Designing a minibinder against a Serratia YrhA family protein

The binder covers a mixed surface on its target, a YrhA family protein from Serratia: a largely hydrophobic helical face, loops with exposed backbone groups, and a patch of acidic side chains. All structures and outcomes here are computed, and none has been measured in an experiment.

Target sequence: MKNMNDIVKELQKFAELLEYPVYPGFTANLPHYDFGRKIGSQQHDFWVQYGQFIRLMDGFQIDGIRIYGLENHGKSKYNRLIEYNGELTLISQKAPNTYVESYDHLIVIGNNGTDTFVYDVRTQKWDMRDRIAIDESYESHDTFESFLSSVVKTMQENNA

Starting binder: KKRRERALFKAFEFFKKATEGLKEGEASDKIVEFYFDIAEDVADRFEEYVPKEEEDEAKDILLNFVYNIKDLAKNLGNELLVLEAEELLDILD

The 93-residue binder meets this surface mainly with its first two helices, which gather around target Ile132. Every substitution is in the binder, and each mutant is made from and compared with the running best, initially the starting design.

1. Q: What follows from Ala11 to Val in helix 1 and Tyr49 to Phe in helix 2? A: Predicted binding is much weaker. Both original residues rest on target Ile132, and Tyr49 hydrogen bonds to target Asp130. The mutant cannot be placed reliably. The missing hydroxyl or valine's extra bulk could be responsible, and the starting design stays.

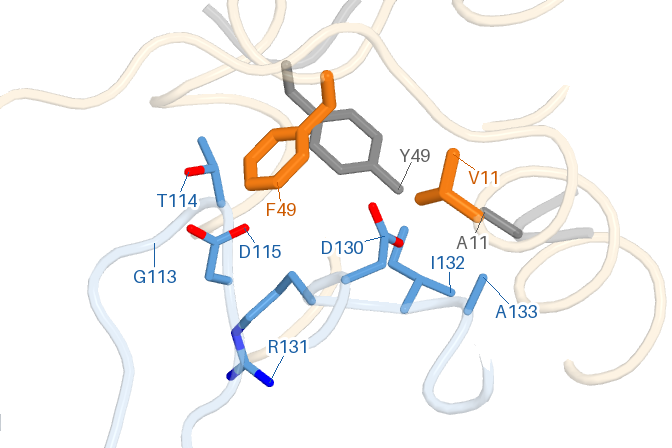
Tyr49 to Phe and Ala11 to Val, overlaid on the earlier pose, with old side chains gray, new ones orange, and target residues including Asp130 and Ile132 blue. These views use one predicted model apiece and draw its polar contacts as dashes; a bond that most other predictions lack is treated as absent in the text.

2. Q: How do Arg6 to Glu and Ala11 to Lys, both in helix 1, fare? A: The calculation disfavors them. Position 6 loses its salt bridge to target Glu136. Lys11 pairs with target Asp130, but binder Arg4 loses its own bridge there and its hydrogen bonds to target Thr114, so the lysine may simply displace an existing partner.

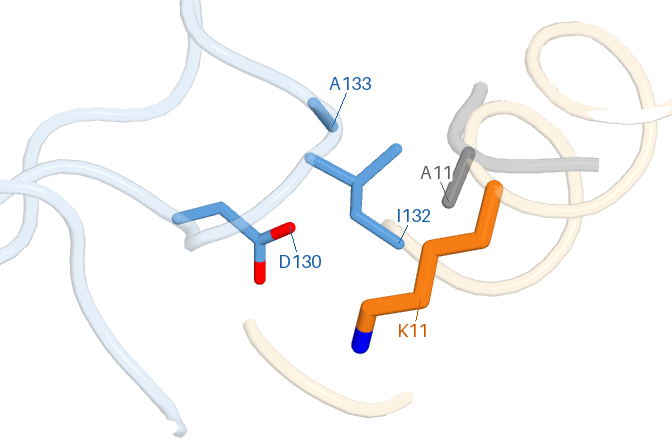
Ala11 to Lys beside target Asp130, Ile132 and Ala133.

3. Q: What about Arg3 to Leu, Phe15 to Tyr and Asp41 to Gln? A: The predicted effect is strongly negative. Originally, Arg3 and Phe15 in helix 1 touch target Tyr138 and Ile132 respectively, while Asp41 in helix 2 pairs with target Arg131. Glutamine cannot form that salt bridge, but no dependable complex emerges to show which substitution matters.

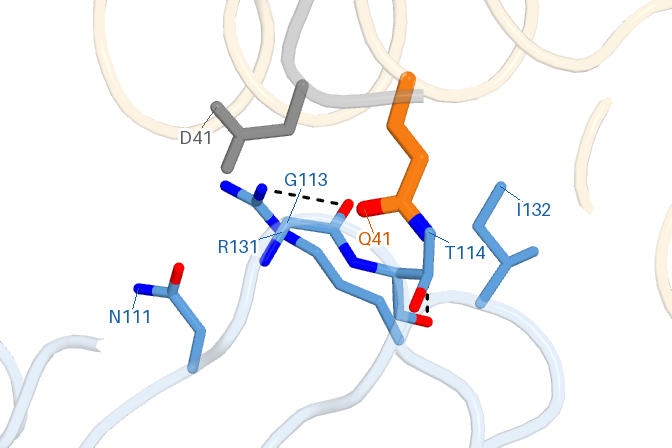
Asp41 to Gln near target Gly113 and Arg131.

4. Q: Suppose helix 2 takes Ile38 to Lys and Arg45 to Asn? A: Predicted binding is stronger, and this becomes the running best. Lys38 keeps the contact with target Ile132 and adds a hydrogen bond to target Tyr84, suggesting that a hydrocarbon stem with a polar tip suits the site. The shorter Asn45 stays against target Gly113 but gives up arginine's bond to the backbone of target Asn112. Binder Lys10 also gains a salt bridge to target Asp135. Neither substitution can be credited alone.

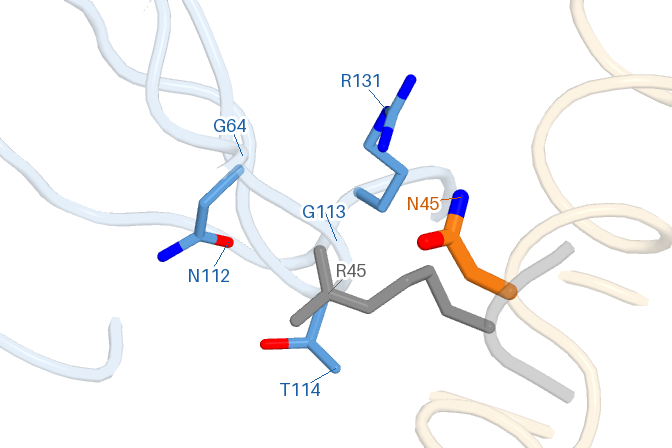
Arg45 to Asn beside target Asn112, Gly113 and Thr114.

5. Q: What do Phe14 to Glu in helix 1 and Lys30 to Glu in helix 2 do? A: The modelled interaction gets much weaker. Position 14 keeps target Val100 but loses Ile132, and position 30 trades a salt bridge with target Glu87 for a like-charge encounter. Lost hydrophobic packing and repulsion probably outweigh Glu30's new backbone hydrogen bond with target Tyr78.

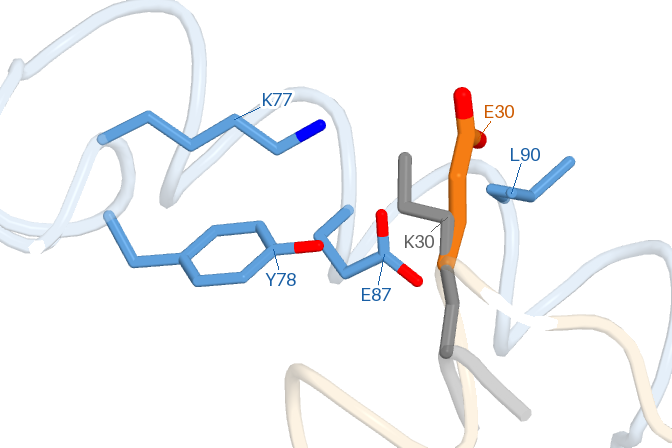
Lys30 to Glu near target Tyr78 and Glu87.

6. Q: How does helix 1 respond to Ala11 to Met and Phe14 to Leu? A: The pair is expected to reduce affinity greatly. Met11 only grazes target Ile132, where alanine sits snugly, and Leu14 keeps that isoleucine but loses target Val100. Hydrophobic character alone seems insufficient without a matching shape.

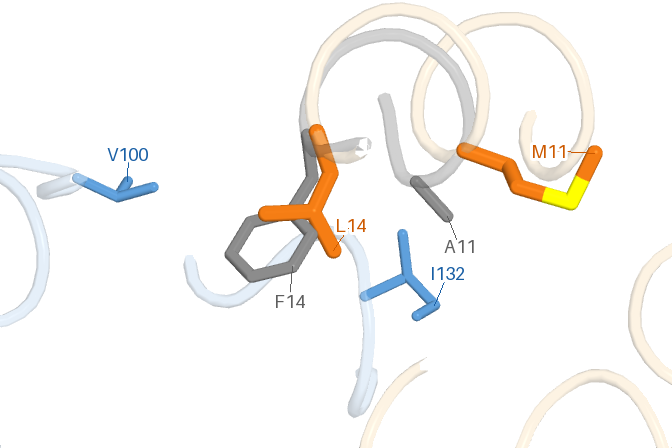
Phe14 to Leu and Ala11 to Met with target Val100 and Ile132.

7. Q: And Tyr35 to Glu with Tyr49 to Leu, in helix 2? A: This mutant is heavily disfavored by the calculation. In the running best, Tyr35 lies against target Ile91 and hydrogen bonds to target Thr98, while Tyr49 bonds to target Asp130. The new arrangement is uncertain, but neither replacement offers tyrosine's combination of a broad ring and a hydrogen bond donor.

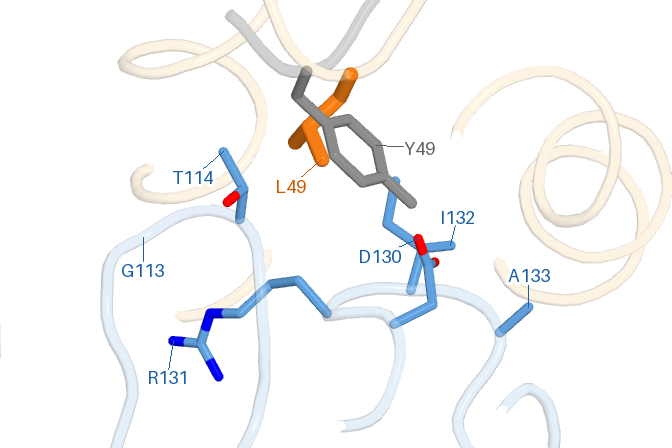
Tyr49 to Leu near target Thr114, Asp130 and Ile132.

8. Q: What comes of Ala11 to Ile, Tyr35 to His and Glu48 to Ala? A: Predicted binding is weaker. Ile11 still touches target Ile132. His35 bonds to the side chain of target Thr98 but no longer to its backbone, and Ala48 in helix 2 scarcely reaches target Thr114. Binder Tyr49 also loses its bond to target Asp130, so several small losses may add up.

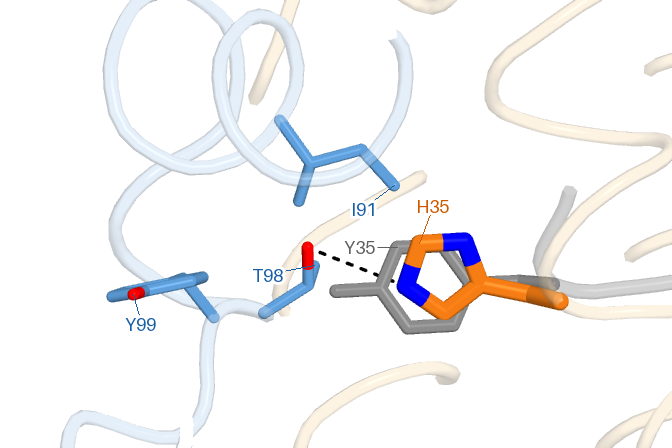
Tyr35 to His beside target Ile91 and Thr98.

9. Q: Where do Gly21 to Asp, Phe34 to Trp and Phe36 to Tyr lead? A: They are expected to enhance affinity, and all are carried into the new running best. In helix 2, Trp34 retains packing against target Tyr84, Leu88 and Ile91, reaches target Tyr103, and hydrogen bonds to Tyr84, as phenylalanine's ring cannot. Binder Lys38 switches its bonding to target Tyr103 and the Arg131 backbone. In helix 1, Asp21 settles against target Asn97 and Thr98, which glycine only brushes. Position 36 has no lasting target contact either way. Fuller coverage plausibly explains the gain, though no substitution is isolated.

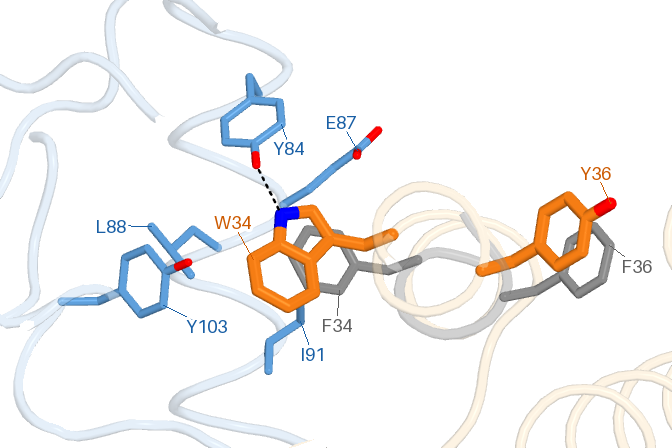
Phe34 to Trp and Phe36 to Tyr with target Tyr84, Leu88, Ile91 and Tyr103.

10. Q: What is the effect of Ala18 to Leu, Asp37 to Tyr and Asp41 to Leu? A: The predicted effect is large and negative. Ala18 and Asp37 sit at the fringe, near target Thr98 and Arg131 respectively, and Asp41 pairs with that arginine. With no trustworthy placement for the mutant, crowding and the loss of negative charge are only possible causes.

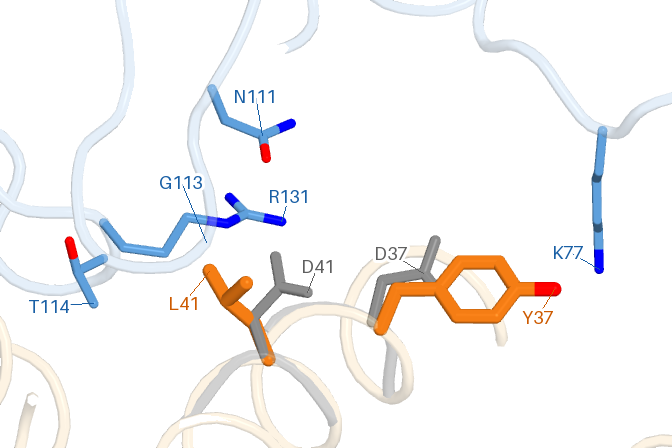
Asp41 to Leu and Asp37 to Tyr, overlaid on the earlier pose near target Gly113 and Arg131.

11. Q: How about Ala7 to Val and Thr19 to Ala in helix 1? A: Predicted binding is far weaker. Ala7 fits against target Asp130 and Glu136, whereas Val7 merely skims Asp130. Position 19 has no persistent target contact before or after. Binder Lys10 and Phe14 lose target Asp135 and Val100 respectively, suggesting that the branched valine nudges the helix out of place.

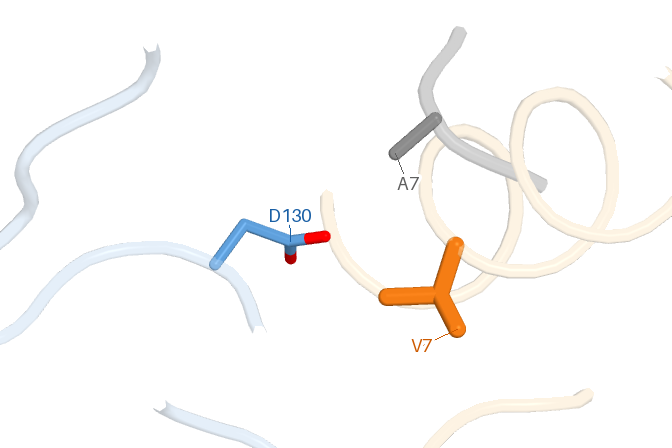
Ala7 to Val beside target Asp130, with the old binder overlaid on the new pose.

12. Q: What happens with Lys10 to Ile, Phe14 to Pro and Asp41 to Tyr? A: The calculation strongly disfavors them and finds no convincing binding mode. They remove the charges that pair with target Asp135, Glu136 and Arg131, along with the ring covering target Val100 and Ile132. Proline may also distort helix 1.

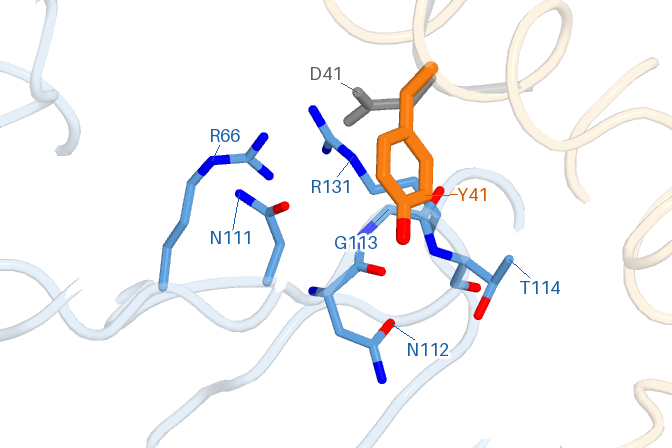
Asp41 to Tyr, overlaid on the earlier pose near target Gly113 and Arg131.

13. Q: What if the substitutions are Ala11 to Gly and Tyr35 to Phe? A: The modelled interaction weakens sharply. Gly11 all but loses target Ile132. Phe35 preserves the packing against target Ile91 and Thr98 but cannot make tyrosine's hydrogen bonds to that threonine. The missing methyl, the missing hydroxyl and glycine's flexibility could each contribute.

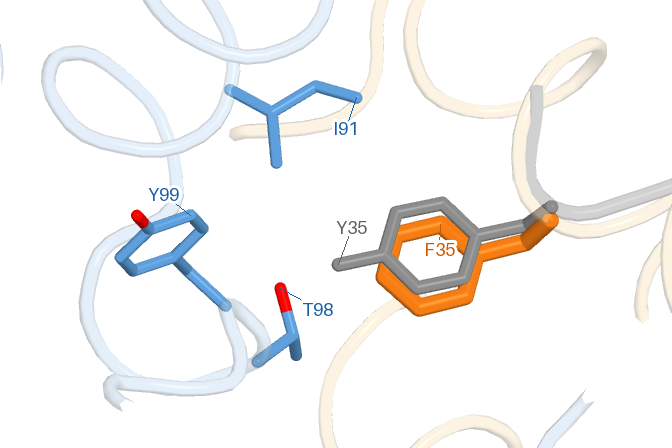
Tyr35 to Phe beside target Ile91, Thr98 and Tyr99.

14. Q: How does Phe14 to Leu fare alongside Lys30 to His? A: Expected affinity falls steeply. The original residues touch target Val100 and Ile132 from helix 1, and target Glu87 from helix 2. The mutant's contacts are unresolved. Leu14 also appears in mutant 6, which casts suspicion on it without isolating it.

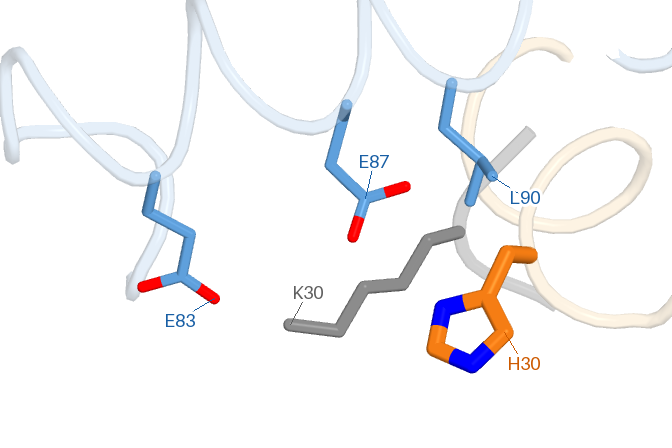
Lys30 to His near target Glu83, Glu87 and Leu90.

15. Q: What of Ser28 to Asp in a loop, Glu33 to Ser in helix 2 and Leu72 to Gln in helix 3? A: Predicted binding is essentially unchanged, and the running best stays. Ser28 hardly meets target Leu90, whereas Asp28 forms a salt bridge with target Lys94. Positions 33 and 72 make no stable target contact in either design. Losses elsewhere, including binder Phe14's contact with target Val100, may offset the new bridge.

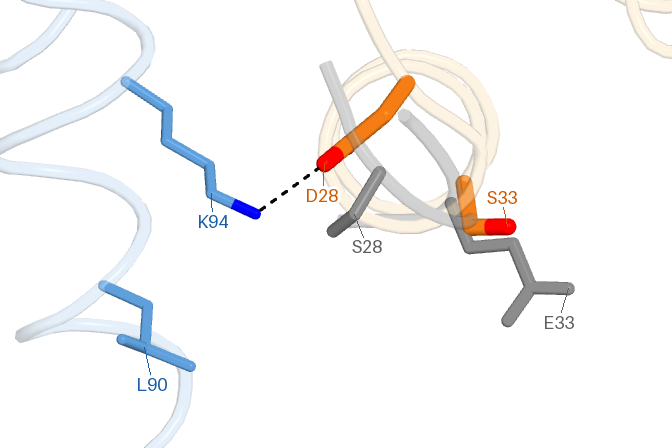
Ser28 to Asp and Glu33 to Ser with target Leu90 and Lys94.

16. Q: What results from Arg4 to Leu and Asp41 to Asn? A: The predicted effect is strongly negative, leaving the binder's position in doubt. Arg4 in helix 1 normally hydrogen bonds to target Thr114 and pairs with target Asp115 and Asp130, which leucine's side chain cannot do. Asn41 keeps aspartate's shape but lacks the charge that complements target Arg131. Either loss could matter.

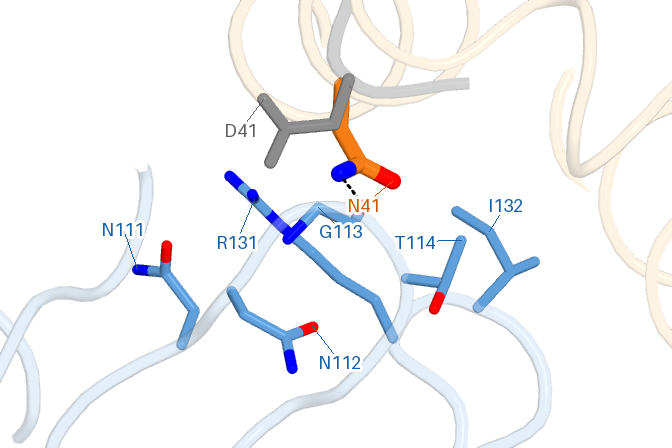
Asp41 to Asn near target Gly113, Thr114 and Arg131.

17. Q: And Leu22 to Tyr with Asp37 to Gln? A: Predicted binding is much weaker. Leu22, in the loop after helix 1, leans on target Thr98, while Asp37 has only glancing contact with target Arg131. The mutant yields no reliable structure of the complex, and these modest contacts do not explain so large an effect.

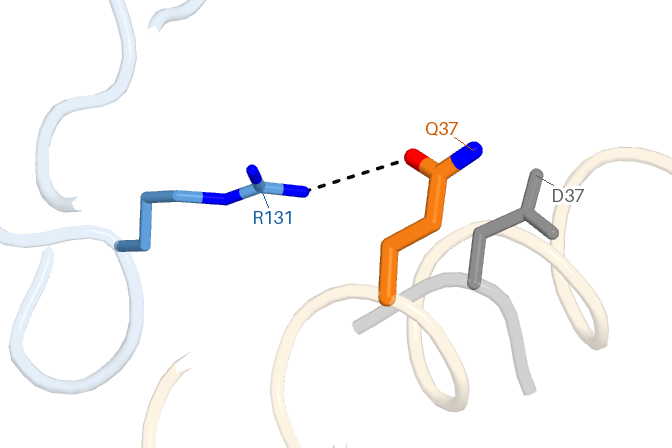
Asp37 to Gln beside target Arg131.

The best design overall is mutant 9, with far stronger predicted binding than the start. It carries Gly21 to Asp, Phe34 to Trp, Phe36 to Tyr, Ile38 to Lys and Arg45 to Asn.

Final binder: KKRRERALFKAFEFFKKATEDLKEGEASDKIVEWYYDKAEDVADNFEEYVPKEEEDEAKDILLNFVYNIKDLAKNLGNELLVLEAEELLDILD

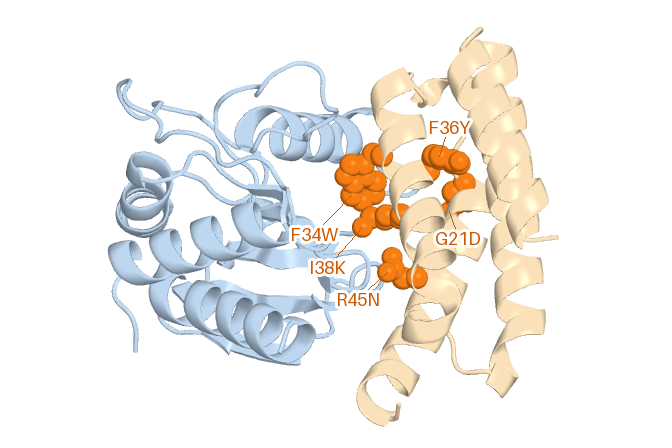
The final complex, with the target pale blue, the binder pale orange and the side chains that differ from the start as orange spheres.

What does this target want from a binder? Because substitutions come in groups, preferences at single positions are inferences. Around target Ile132, the predictions favor close hydrophobic packing from binder Ala11, Phe14, Phe15 and Val42, with a small Ala7 further along helix 1. They also favor side chains that both pack and hydrogen bond: Trp34 at target Tyr84, Tyr35 at target Thr98, Lys38 between target Ile132 and Tyr103, and Tyr49 at target Asp130. Binder Asp21 and Asn45 provide short polar side chains against the target's loops.

Complementary charge is favored too, with binder Arg3, Arg4, Arg6 and Lys10 facing the acidic patch of target Asp115, Asp130, Asp135 and Glu136, and binder Asp41 facing target Arg131. Every mutant that replaces Asp41 lacks a reliable modelled complex. The predictions argue against neutralizing or reversing these charges, resizing the alanines at 7 and 11, removing the ring at 14, or stripping the hydroxyls from Tyr35 and Tyr49.